# Fitting an antibody Fv to Lysinibacillus MurR

The antibody covered a patch of short helices and connecting loops on MurR, an HTH-type transcriptional regulator from Lysinibacillus. This surface mixed charged and polar side chains with a few hydrophobic ones. Every structure and binding outcome here was computed, and none came from an experiment.

Target sequence: MNLLDRMRDQFHSFTEKEQVIASYIIQRTSIQNENITVLAKELNTSPATITRFCKKVGCKSFIEMKMELERGAAIHKSLNNQRT

Starting Fv: VH: EVQLQESGPSLVKPSQTLSLTCSVTGDSVTNRAWSWIRKFPGNKLEYMGYITRSGKTAYHPSLKSRISITRDTSKNQHYLQLSSVTTEDTATYYCANTDGDYWGEGTLVTVSA VL: DIVLTQSPATLSVTPGDSVSLSCRASQSVDSNLHWYQQKSHESPRLLIKYASTLQSGIPSRFSGSGSGTDFTLSINSVETEDFGMYFCQQDYRDPFTFGGGTKLEIK

The two are predicted to dock like this:
């Protein structure tokens, strides 16, 4: 189960702040340009809160979460190219 | 390709406001966070601040009373304003995306009476 | 503020030498430490992102390592085009900060 599916499955168990973070990530076409401190500024929260959220969804850090999201996007694009 | 170009005056008098424009091509100004960085004589870099995708700002504490970073989505530009300049503000000013992979060419601003 | 201390301040080498540049943070920045090169009259160029990720178009003789507070940029077999300034930069906490730089110069 990919990371976005884990976030969607857990969504109702998230706190209000966690739901804000999850919704932002789910609604974006890419998170690769996101920095943890910049994102905390965007979401009116702290980098510590974002780190705790990352761990809750199974990532060791925000950097790992970004890498997992990027890997999923790259795999999807590669599989589509192979089908043509 | 994203490209950035700084523009503005090269000479500013003490106590005036320094105003610089960063023109963005190849992407919308609302799709990224954008930063201003300056390089002092002596090769010291200072991260002045940034504006987020939604328009929220963060500024270096030493500048927070004098700095403003704004943007204009219709012109696809973002701006630096630095008020009450002194000769210590003489530097080369760069705009960049906050992720650091796109930089303007830089513009030297001299503050001199 | 997180202070990044780069050493040495100046490194004089002959082309072909292998070198290591140090960046130490006053508190942990996890892996939010990036390396830039700046040559005379040019804009900074991102070399390494997140301590160790080599950026597209950067020669493989560059590599980075470290996490937390101690970071290293390595150049294997320095070429003449590599001379210039090198800066580390953190974006872990506001305000974002740069190191004081290391000048790589020909011996």
């Amino acid at each position: 189960m990919n990371l976005l599916d884990r976030m969607r499955d857990q969504f109702h168990s998230f706190t209000e702040k966690e739901q804000v973070i999850a919704s932002y990530i789910i609604q974006r076409t890419s998170i690769q340009n996101e920095n943890i401190t910049v994102l905390a500024k965007e979401l009116n929260t702290s980098p510590a809160t974002i780190t705790r959220f990352c761990k809750k969804v199974g990532c060791k850090s925000f950097i790992e979460m970004k890498m997992e999201l990027e890997r999923g996007a790259a795999i999807h694009k590669s599989l589509n190219n192979q089908r043509t | 390709e994203v490209q950035l170009q700084e523009s503005g005056p090269s000479l500013v008098k003490p106590s005036q406001t320094l105003s610089l424009t960063c023109s963005v091509t190849g992407d919308s100004v609302t799709n990224r966070a954008w930063s201003w960085i300056r390089k002092f004589p002596g090769n010291k870099l200072e991260y002045m601040g940034y504006i987020t995708r939604s328009g929220k700002t963060a500024y270096h504490p030493s500048l927070k009373s004098r700095i403003s970073i704004t943007r204009d989505t219709s012109k696809n530009q973002h701006y630096l304003q630095l008020s009450s300049v002194t000769t210590e503000d003489t530097a080369t000013y760069y705009c960049a995306n906050t992720d650091g992979d796109y930089w303007g060419e830089g513009t030297l601003v001299t503050v001199s009476a | 503020d997180i202070v990044l201390t780069q050493s040495p301040a100046t490194l004089s080498v002959t082309p072909g030498d292998s070198v290591s540049l140090s960046c130490r943070a006053s508190q942990s920045v996890d892996s939010n430490l990036h390396w830039y090169q700046q040559k005379s009259h040019e804009s900074p160029r991102l070399l390494i992102k997140y301590a160790s990720t080599l950026q597209s178009g950067i020669p493989s003789r560059f590599s980075g390592s470290g996490s937390g507070t101690d970071f290293t940029l390595s150049i294997n077999s320095v070429e003449t085009e590599d001379f210039g300034m090198y800066f580390c930069q953190q974006d872990y906490r506001d305000p974002f900060t740069f190191g004081g730089g290391t000048k790589l110069e020909i011996k």

H: and L: mark the binder's heavy and light chains, each numbered sequentially, and unprefixed residues belong to MurR. Each round applied swaps to the parent, the best design so far, and only improvements were carried forward.

## Round 1

H:p.Tyr50Trp + H:p.Thr52Ile + L:p.Phe96Leu changed CDR-H2 and CDR-L3. H:Tyr50 had rested on Val38, and L:Phe96 on Thr37 and Val38. H:Thr52 had lain against Lys41 and hydrogen-bonded to Glu42.

The variant's predicted affinity fell sharply. It could not be placed reliably on MurR. Isoleucine lacks threonine's hydroxyl, but any of the swaps could have been responsible.

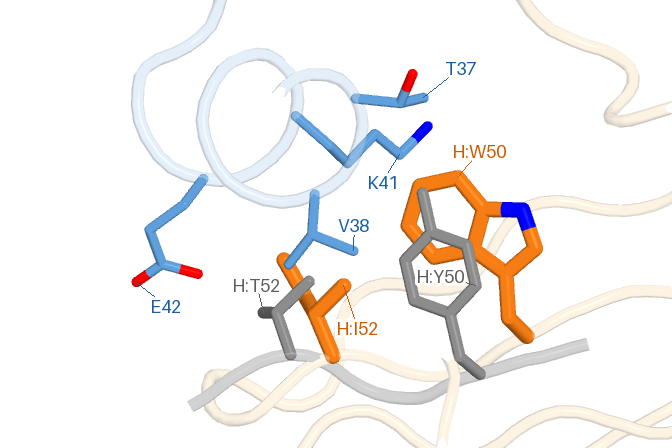
H:p.Thr52Ile and H:p.Tyr50Trp near Thr37, Val38, Lys41 and Glu42, with old side chains gray, new ones orange and target residues blue. The close-ups each come from a single predicted structure, whose polar contacts are dashed; the discussion ignores those that don't recur across predictions.

## Round 2

L:p.Phe96Tyr added a hydroxyl to the ring covering Thr37 and Val38.

This binder was predicted to stick far worse than the parent. No dependable binding mode emerged, suggesting that the spot had little room for an extra polar group.

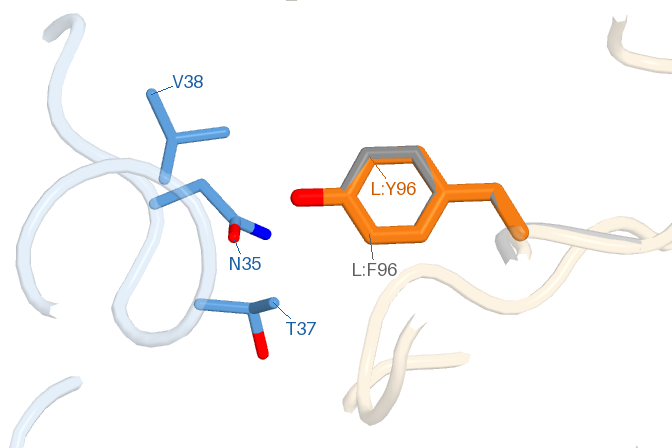
L:p.Phe96Tyr laid onto the parent's pose, beside Asn35, Thr37 and Val38.

## Round 3

L:p.Tyr92His + L:p.Arg93Trp altered CDR-L3, where L:Tyr92 had bonded to Thr37 through its backbone and L:Arg93 had leaned on Pro47.

The change left predicted affinity about the same. L:His92 kept the bond, which probably needed no particular side chain. L:Trp93 only grazed Thr37, while H:Thr57 gained a backbone bond to Lys41.

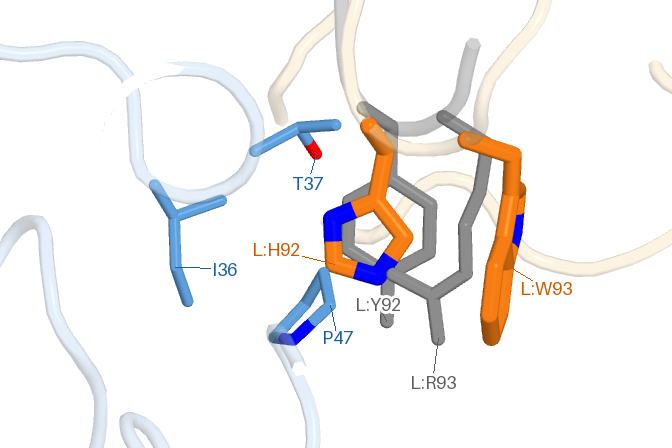
L:p.Tyr92His and L:p.Arg93Trp near Ile36, Thr37 and Pro47.

## Round 4

H:p.Thr52Ile + H:p.Arg53Tyr + L:p.Phe96Ile replaced the threonine bonded to Glu42, the arginine salt-bridged to Glu34 near Arg28, and the ring over Thr37 and Val38.

The variant's computed affinity dropped steeply. Its placement was uncertain. Like round 1, it altered both H:Thr52 and L:Phe96, so their effects remained entangled.

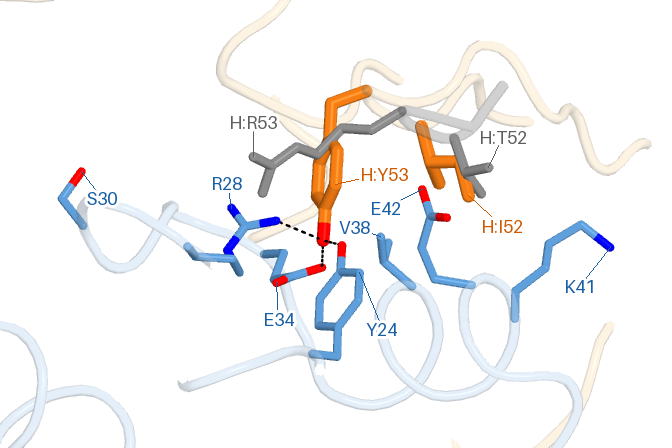
H:p.Arg53Tyr and H:p.Thr52Ile near Arg28, Glu34, Lys41 and Glu42.

## Round 5

H:p.Lys56Gly + L:p.Arg93Glu removed two positive charges. H:Lys56 had lain along Lys41 and Glu42, bonding to the latter's backbone, and L:Arg93 had met Pro47.

The binder was expected to hold less well than the parent. H:Gly56 made no lasting contact, L:Glu93 merely brushed Thr37, and L:Asp91 lost its backbone bond to Asn35. Losing the lysine's reach plausibly contributed, though neither swap was tested alone.

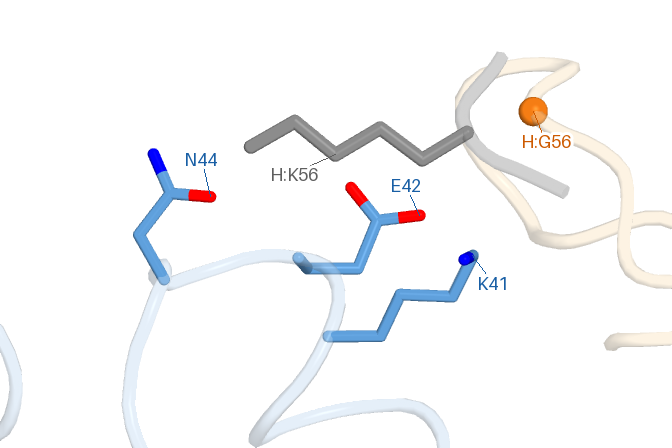
H:p.Lys56Gly beside Lys41, Glu42 and Asn44.

## Round 6

H:p.Ala33Pro replaced a CDR-H1 alanine that had scarcely reached Val38.

This change increased predicted affinity, and the variant became the parent. H:Pro33 settled against Val38. Its ring probably supplied nonpolar surface that suited the valine, and may also have stiffened the loop.

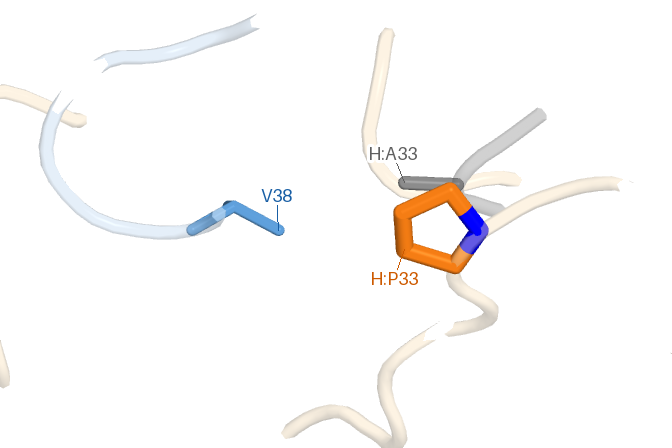
H:p.Ala33Pro beside Val38.

## Round 7

L:p.Tyr92Arg + L:p.Phe96Tyr changed the residue backbone-bonded to Thr37 and the ring over Thr37 and Val38.

The variant's modelled affinity decreased greatly. No convincing complex formed. L:Tyr96 had done the same alone in round 2, so little could be inferred about the arginine.

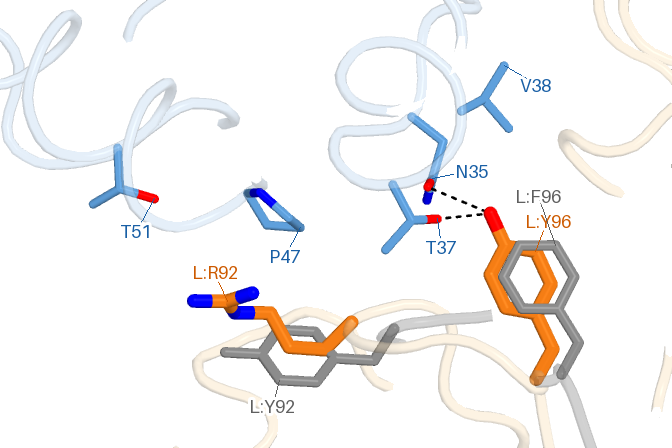
L:p.Phe96Tyr and L:p.Tyr92Arg near Thr37, Val38 and Pro47.

## Round 8

H:p.Arg53Leu + L:p.Tyr92Leu introduced two leucines. H:Arg53 had bonded to Tyr24 and paired with Glu34, close to the like-charged Arg28. L:Tyr92 had held Thr37 through its backbone.

The binder was predicted to stick about as well as the parent. H:Leu53 made only glancing contacts, L:Leu92 kept the backbone bond, and H:Arg32 gained a bond to Asn33. Relief from Arg28's repulsion may have offset the lost salt bridge.

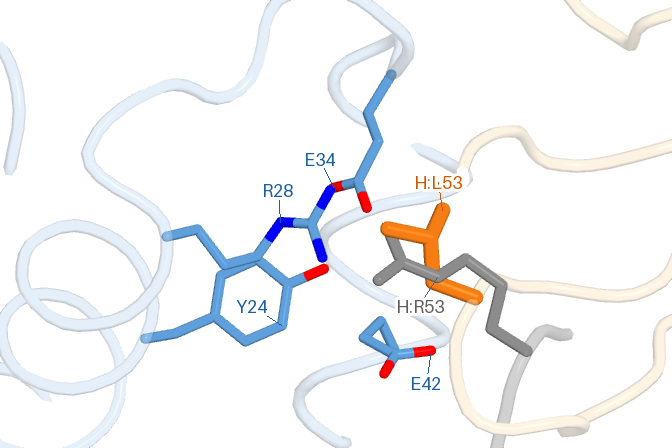
H:p.Arg53Leu among Tyr24, Arg28, Glu34 and Glu42.

## Round 9

H:p.Gly100Arg + L:p.Asn32Tyr + L:p.Phe96Met spanned three loops. H:Gly100 in CDR-H3 had made no stable contact, L:Asn32 in CDR-L1 had skimmed Asn35, and L:Phe96 had covered Thr37 and Val38.

Together they raised predicted affinity, giving a new parent. H:Arg100 lay against Asn33 and hydrogen-bonded to it, L:Tyr32 covered Ile36 and Ile63, and L:Met96 retained Thr37. Longer side chains probably engaged underused surface, although no single swap could be credited.

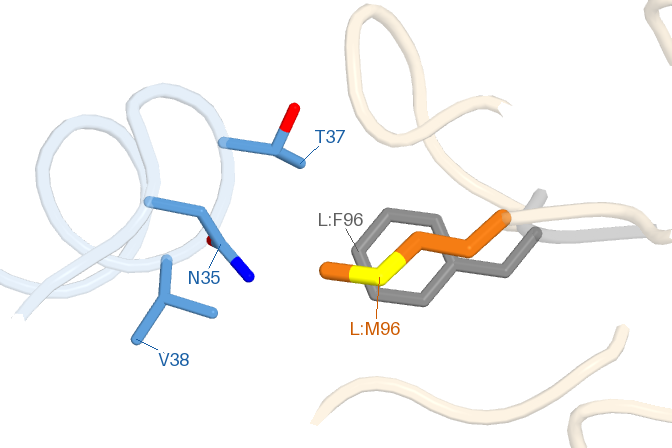
L:p.Phe96Met near Asn35, Thr37 and Val38.

## Round 10

H:p.Tyr50His + L:p.Tyr32Asp replaced the rings lying against Val38 and Lys41, and against Ile36 and Ile63, respectively.

The variant's predicted affinity plunged. It adopted no trustworthy position. A carboxylate facing isoleucines would be costly to bury, and the smaller histidine may have added to the loss.

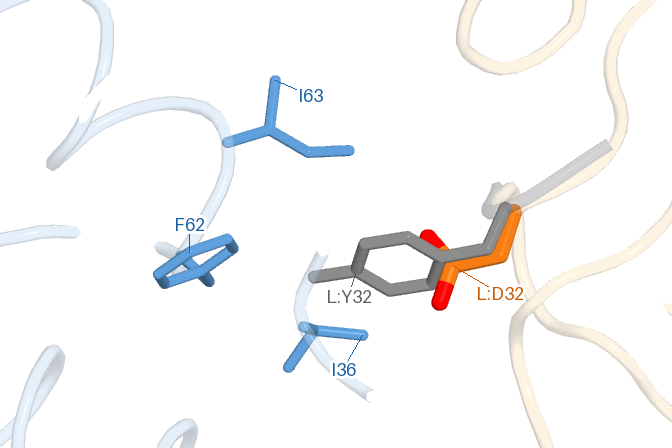
L:p.Tyr32Asp laid onto the parent's pose, near Ile36, Phe62 and Ile63.

## Round 11

H:p.Pro33His + H:p.Arg53Phe replaced the proline against Glu34 and Val38, and the arginine bonded to Tyr24, Ser30, Glu34 and Glu42.

The binder was expected to hold roughly as well as the parent. H:His33 kept Val38, and H:Phe53 nestled among Tyr24, Arg28 and Glu42. Aromatic packing may have compensated for the lost polar bonds.

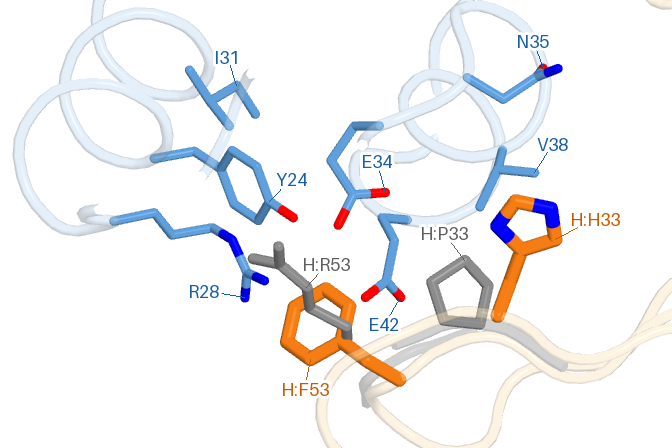
H:p.Arg53Phe and H:p.Pro33His near Tyr24, Arg28, Glu34, Val38 and Glu42.

## Round 12

H:p.Lys56Asn + L:p.Tyr32Phe + L:p.Asp91Glu altered the lysine along Lys41 and Glu42, the ring on Ile36 and Ile63, and the aspartate contacting Asn35 and Thr37.

These changes greatly lowered computed affinity. H:Asn56 hardly reached its partners and H:Arg100 lost Asn33, although L:Phe32 met Ile36 and Phe62 and L:Glu91 bonded to Asn35. As in round 5, shortening H:Lys56 was a plausible but unproven cause.

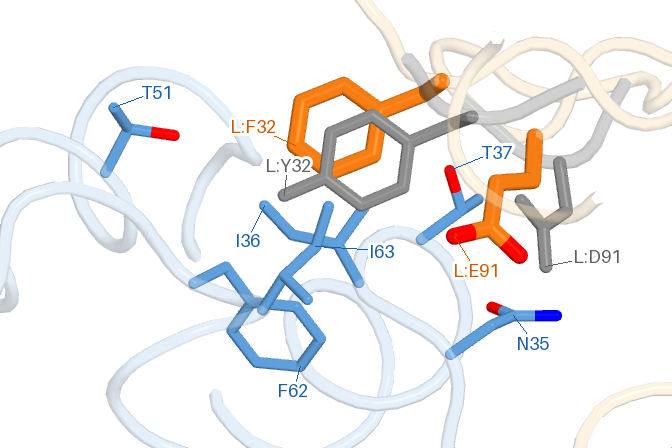
L:p.Asp91Glu and L:p.Tyr32Phe near Asn35, Ile36, Thr37, Phe62 and Ile63.

## Round 13

H:p.Arg32Tyr + H:p.Ala58Trp replaced residues in CDR-H1 and CDR-H2 that had only brushed Asn33 and Lys41, respectively.

The variant's predicted affinity increased, and it became the parent. H:Tyr32 lay against Asn33, which also gained contacts with H:Asn31, H:Pro33 and H:Asn97. H:Trp58 still only grazed Lys41. A closer fit around Asn33 seemed the likeliest reason, though the swaps were never separated.

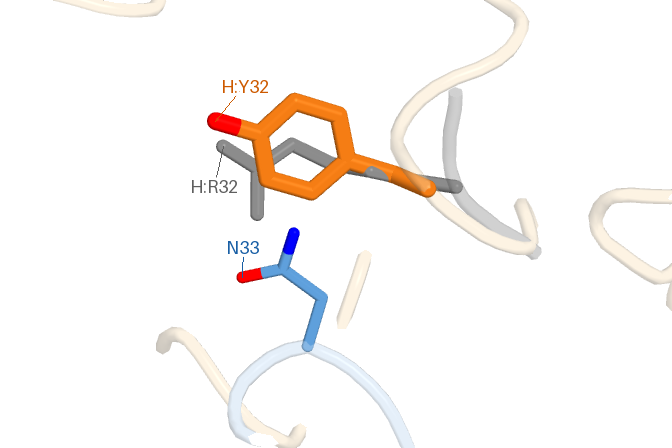
H:p.Arg32Tyr beside Asn33.

## Round 14

H:p.Tyr50Gln + L:p.Tyr32Val + L:p.Arg93Asn replaced the ring on Val38 and Lys41, the ring on Ile36, Phe62 and Ile63, and an arginine backbone-bonded to Thr37.

This binder was predicted to stick much less well than the parent. H:Gln50 and L:Val32 made faint contacts, and L:Asn93 no consistent ones. A new salt bridge from L:Asp94 to Lys41 apparently could not make up for the lost packing.

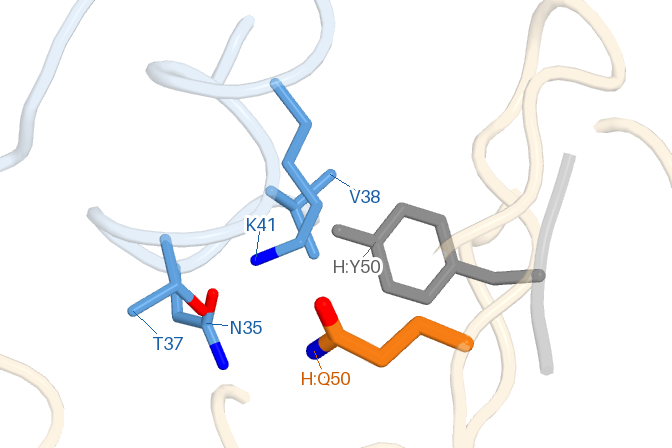
H:p.Tyr50Gln near Thr37, Val38 and Lys41.

## Round 15

H:p.Arg53Phe + H:p.Arg100Tyr + L:p.Tyr32Arg replaced the arginine paired with Glu34, the arginine bonded to Asn33, and the ring on Ile36, Phe62 and Ile63.

The change cut modelled affinity severely. H:Phe53 rested on Arg28, H:Tyr100 only skimmed Asn35, and L:Arg32 kept Ile36 alone. Since H:Phe53 had been tolerated in round 11, the other swaps were the stronger suspects.

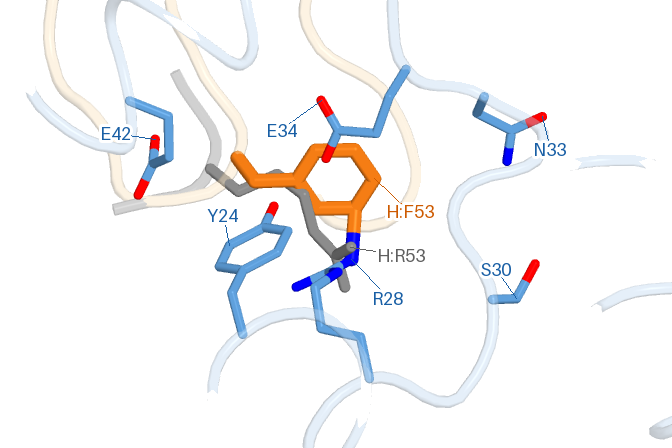
H:p.Arg53Phe near Tyr24, Arg28, Glu34 and Glu42.

## Round 16

L:p.Ser31Thr added a methyl group to a CDR-L1 residue at the fringe of Ile63.

The variant's predicted affinity was essentially maintained. L:Thr31 likewise only grazed Ile63, probably too peripheral to matter. Elsewhere, L:Tyr92 gained contact with Pro47.

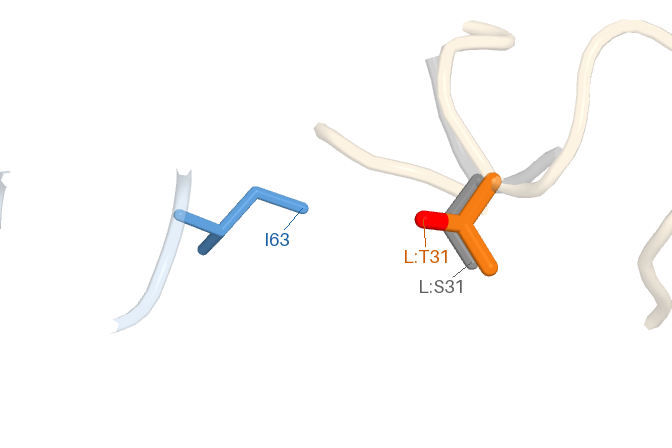
L:p.Ser31Thr beside Ile63.

## Round 17

H:p.Pro33Arg + H:p.Arg53Leu + L:p.Tyr32Ala replaced the proline against Asn33, Glu34 and Val38, the arginine paired with Glu34, and the ring on Ile36, Phe62 and Ile63.

The binder was expected to hold far worse than the parent. It shifted on MurR, and H:Asn31 and H:Tyr32 lost Asn33. H:Arg33 bonded to Gln32's backbone, H:Leu53 made slight contacts, and L:Ala32 kept only Ile63. Disturbing both the Val38 and Ile36 patches may have loosened the fit.

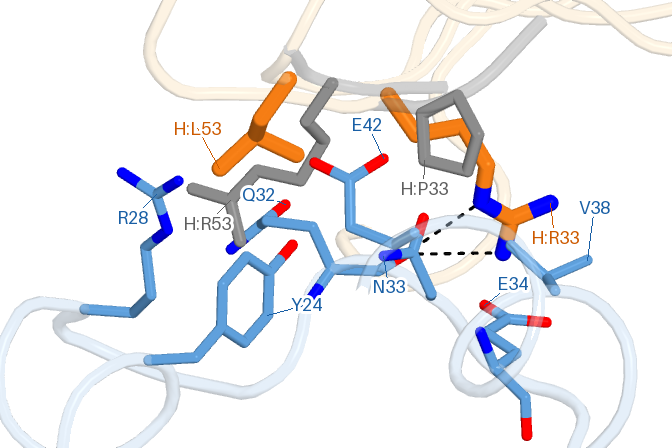
H:p.Arg53Leu and H:p.Pro33Arg near Arg28, Gln32, Asn33, Glu34 and Val38.

## Round 18

H:p.Thr57Leu changed a CDR-H2 residue whose backbone had bonded to Lys41.

The swap did not appreciably alter predicted affinity. H:Leu57 kept the bond, so the side chain probably contributed little.

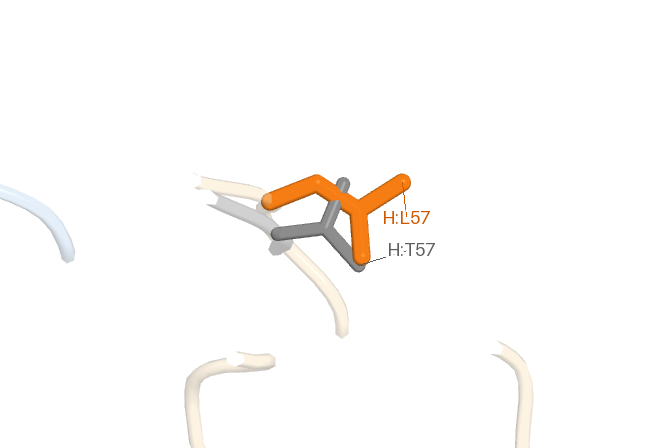
H:p.Thr57Leu, with no target residue close enough to be drawn.

## The resulting design

The best design came from round 13 and carried H:p.Arg32Tyr + H:p.Ala33Pro + H:p.Ala58Trp + H:p.Gly100Arg + L:p.Asn32Tyr + L:p.Phe96Met. It was predicted to bind far better than the starting Fv, with a confidently modelled interface.

Final Fv: VH: EVQLQESGPSLVKPSQTLSLTCSVTGDSVTNYPWSWIRKFPGNKLEYMGYITRSGKTWYHPSLKSRISITRDTSKNQHYLQLSSVTTEDTATYYCANTDRDYWGEGTLVTVSA VL: DIVLTQSPATLSVTPGDSVSLSCRASQSVDSYLHWYQQKSHESPRLLIKYASTLQSGIPSRFSGSGSGTDFTLSINSVETEDFGMYFCQQDYRDPMTFGGGTKLEIK

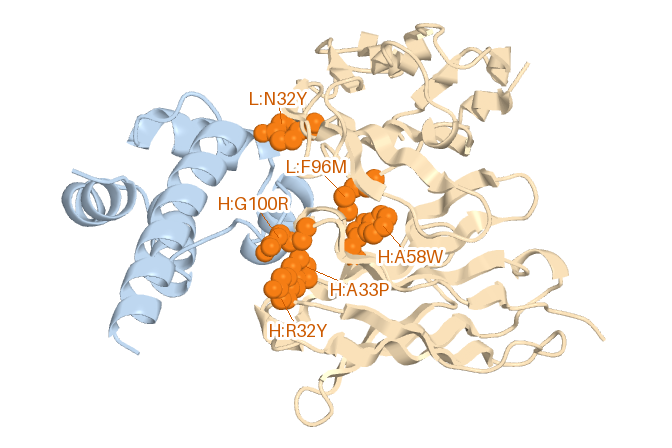
The whole final complex, with MurR pale blue, the binder pale orange and side chains that differ from the start as orange spheres.

## What MurR wanted from a binder

The predictions favored enclosing Asn33 with an aromatic at H:32 and a long hydrogen-bond donor at H:100, plus a compact proline at H:33 against Val38. They also favored tyrosine at L:32 over Ile36, Phe62 and Ile63, and at H:50 over Val38 and Lys41. Glu42 was held by the hydroxyls of H:Thr52 and H:Ser54 and by the long H:Lys56, and Lys66 by H:Asp99 and L:Tyr50. Beside Thr37, L:96 accommodated phenylalanine or methionine.

There was more freedom at H:57 and L:92, which bonded through their backbones, at the peripheral L:31, and at H:53, whose salt bridge appeared dispensable.

The clearest thing to avoid was tyrosine at L:96. The predictions also disfavored every variant that replaced H:Tyr50, H:Thr52, H:Lys56 or L:Tyr32, though those swaps always came with others, leaving their individual costs uncertain.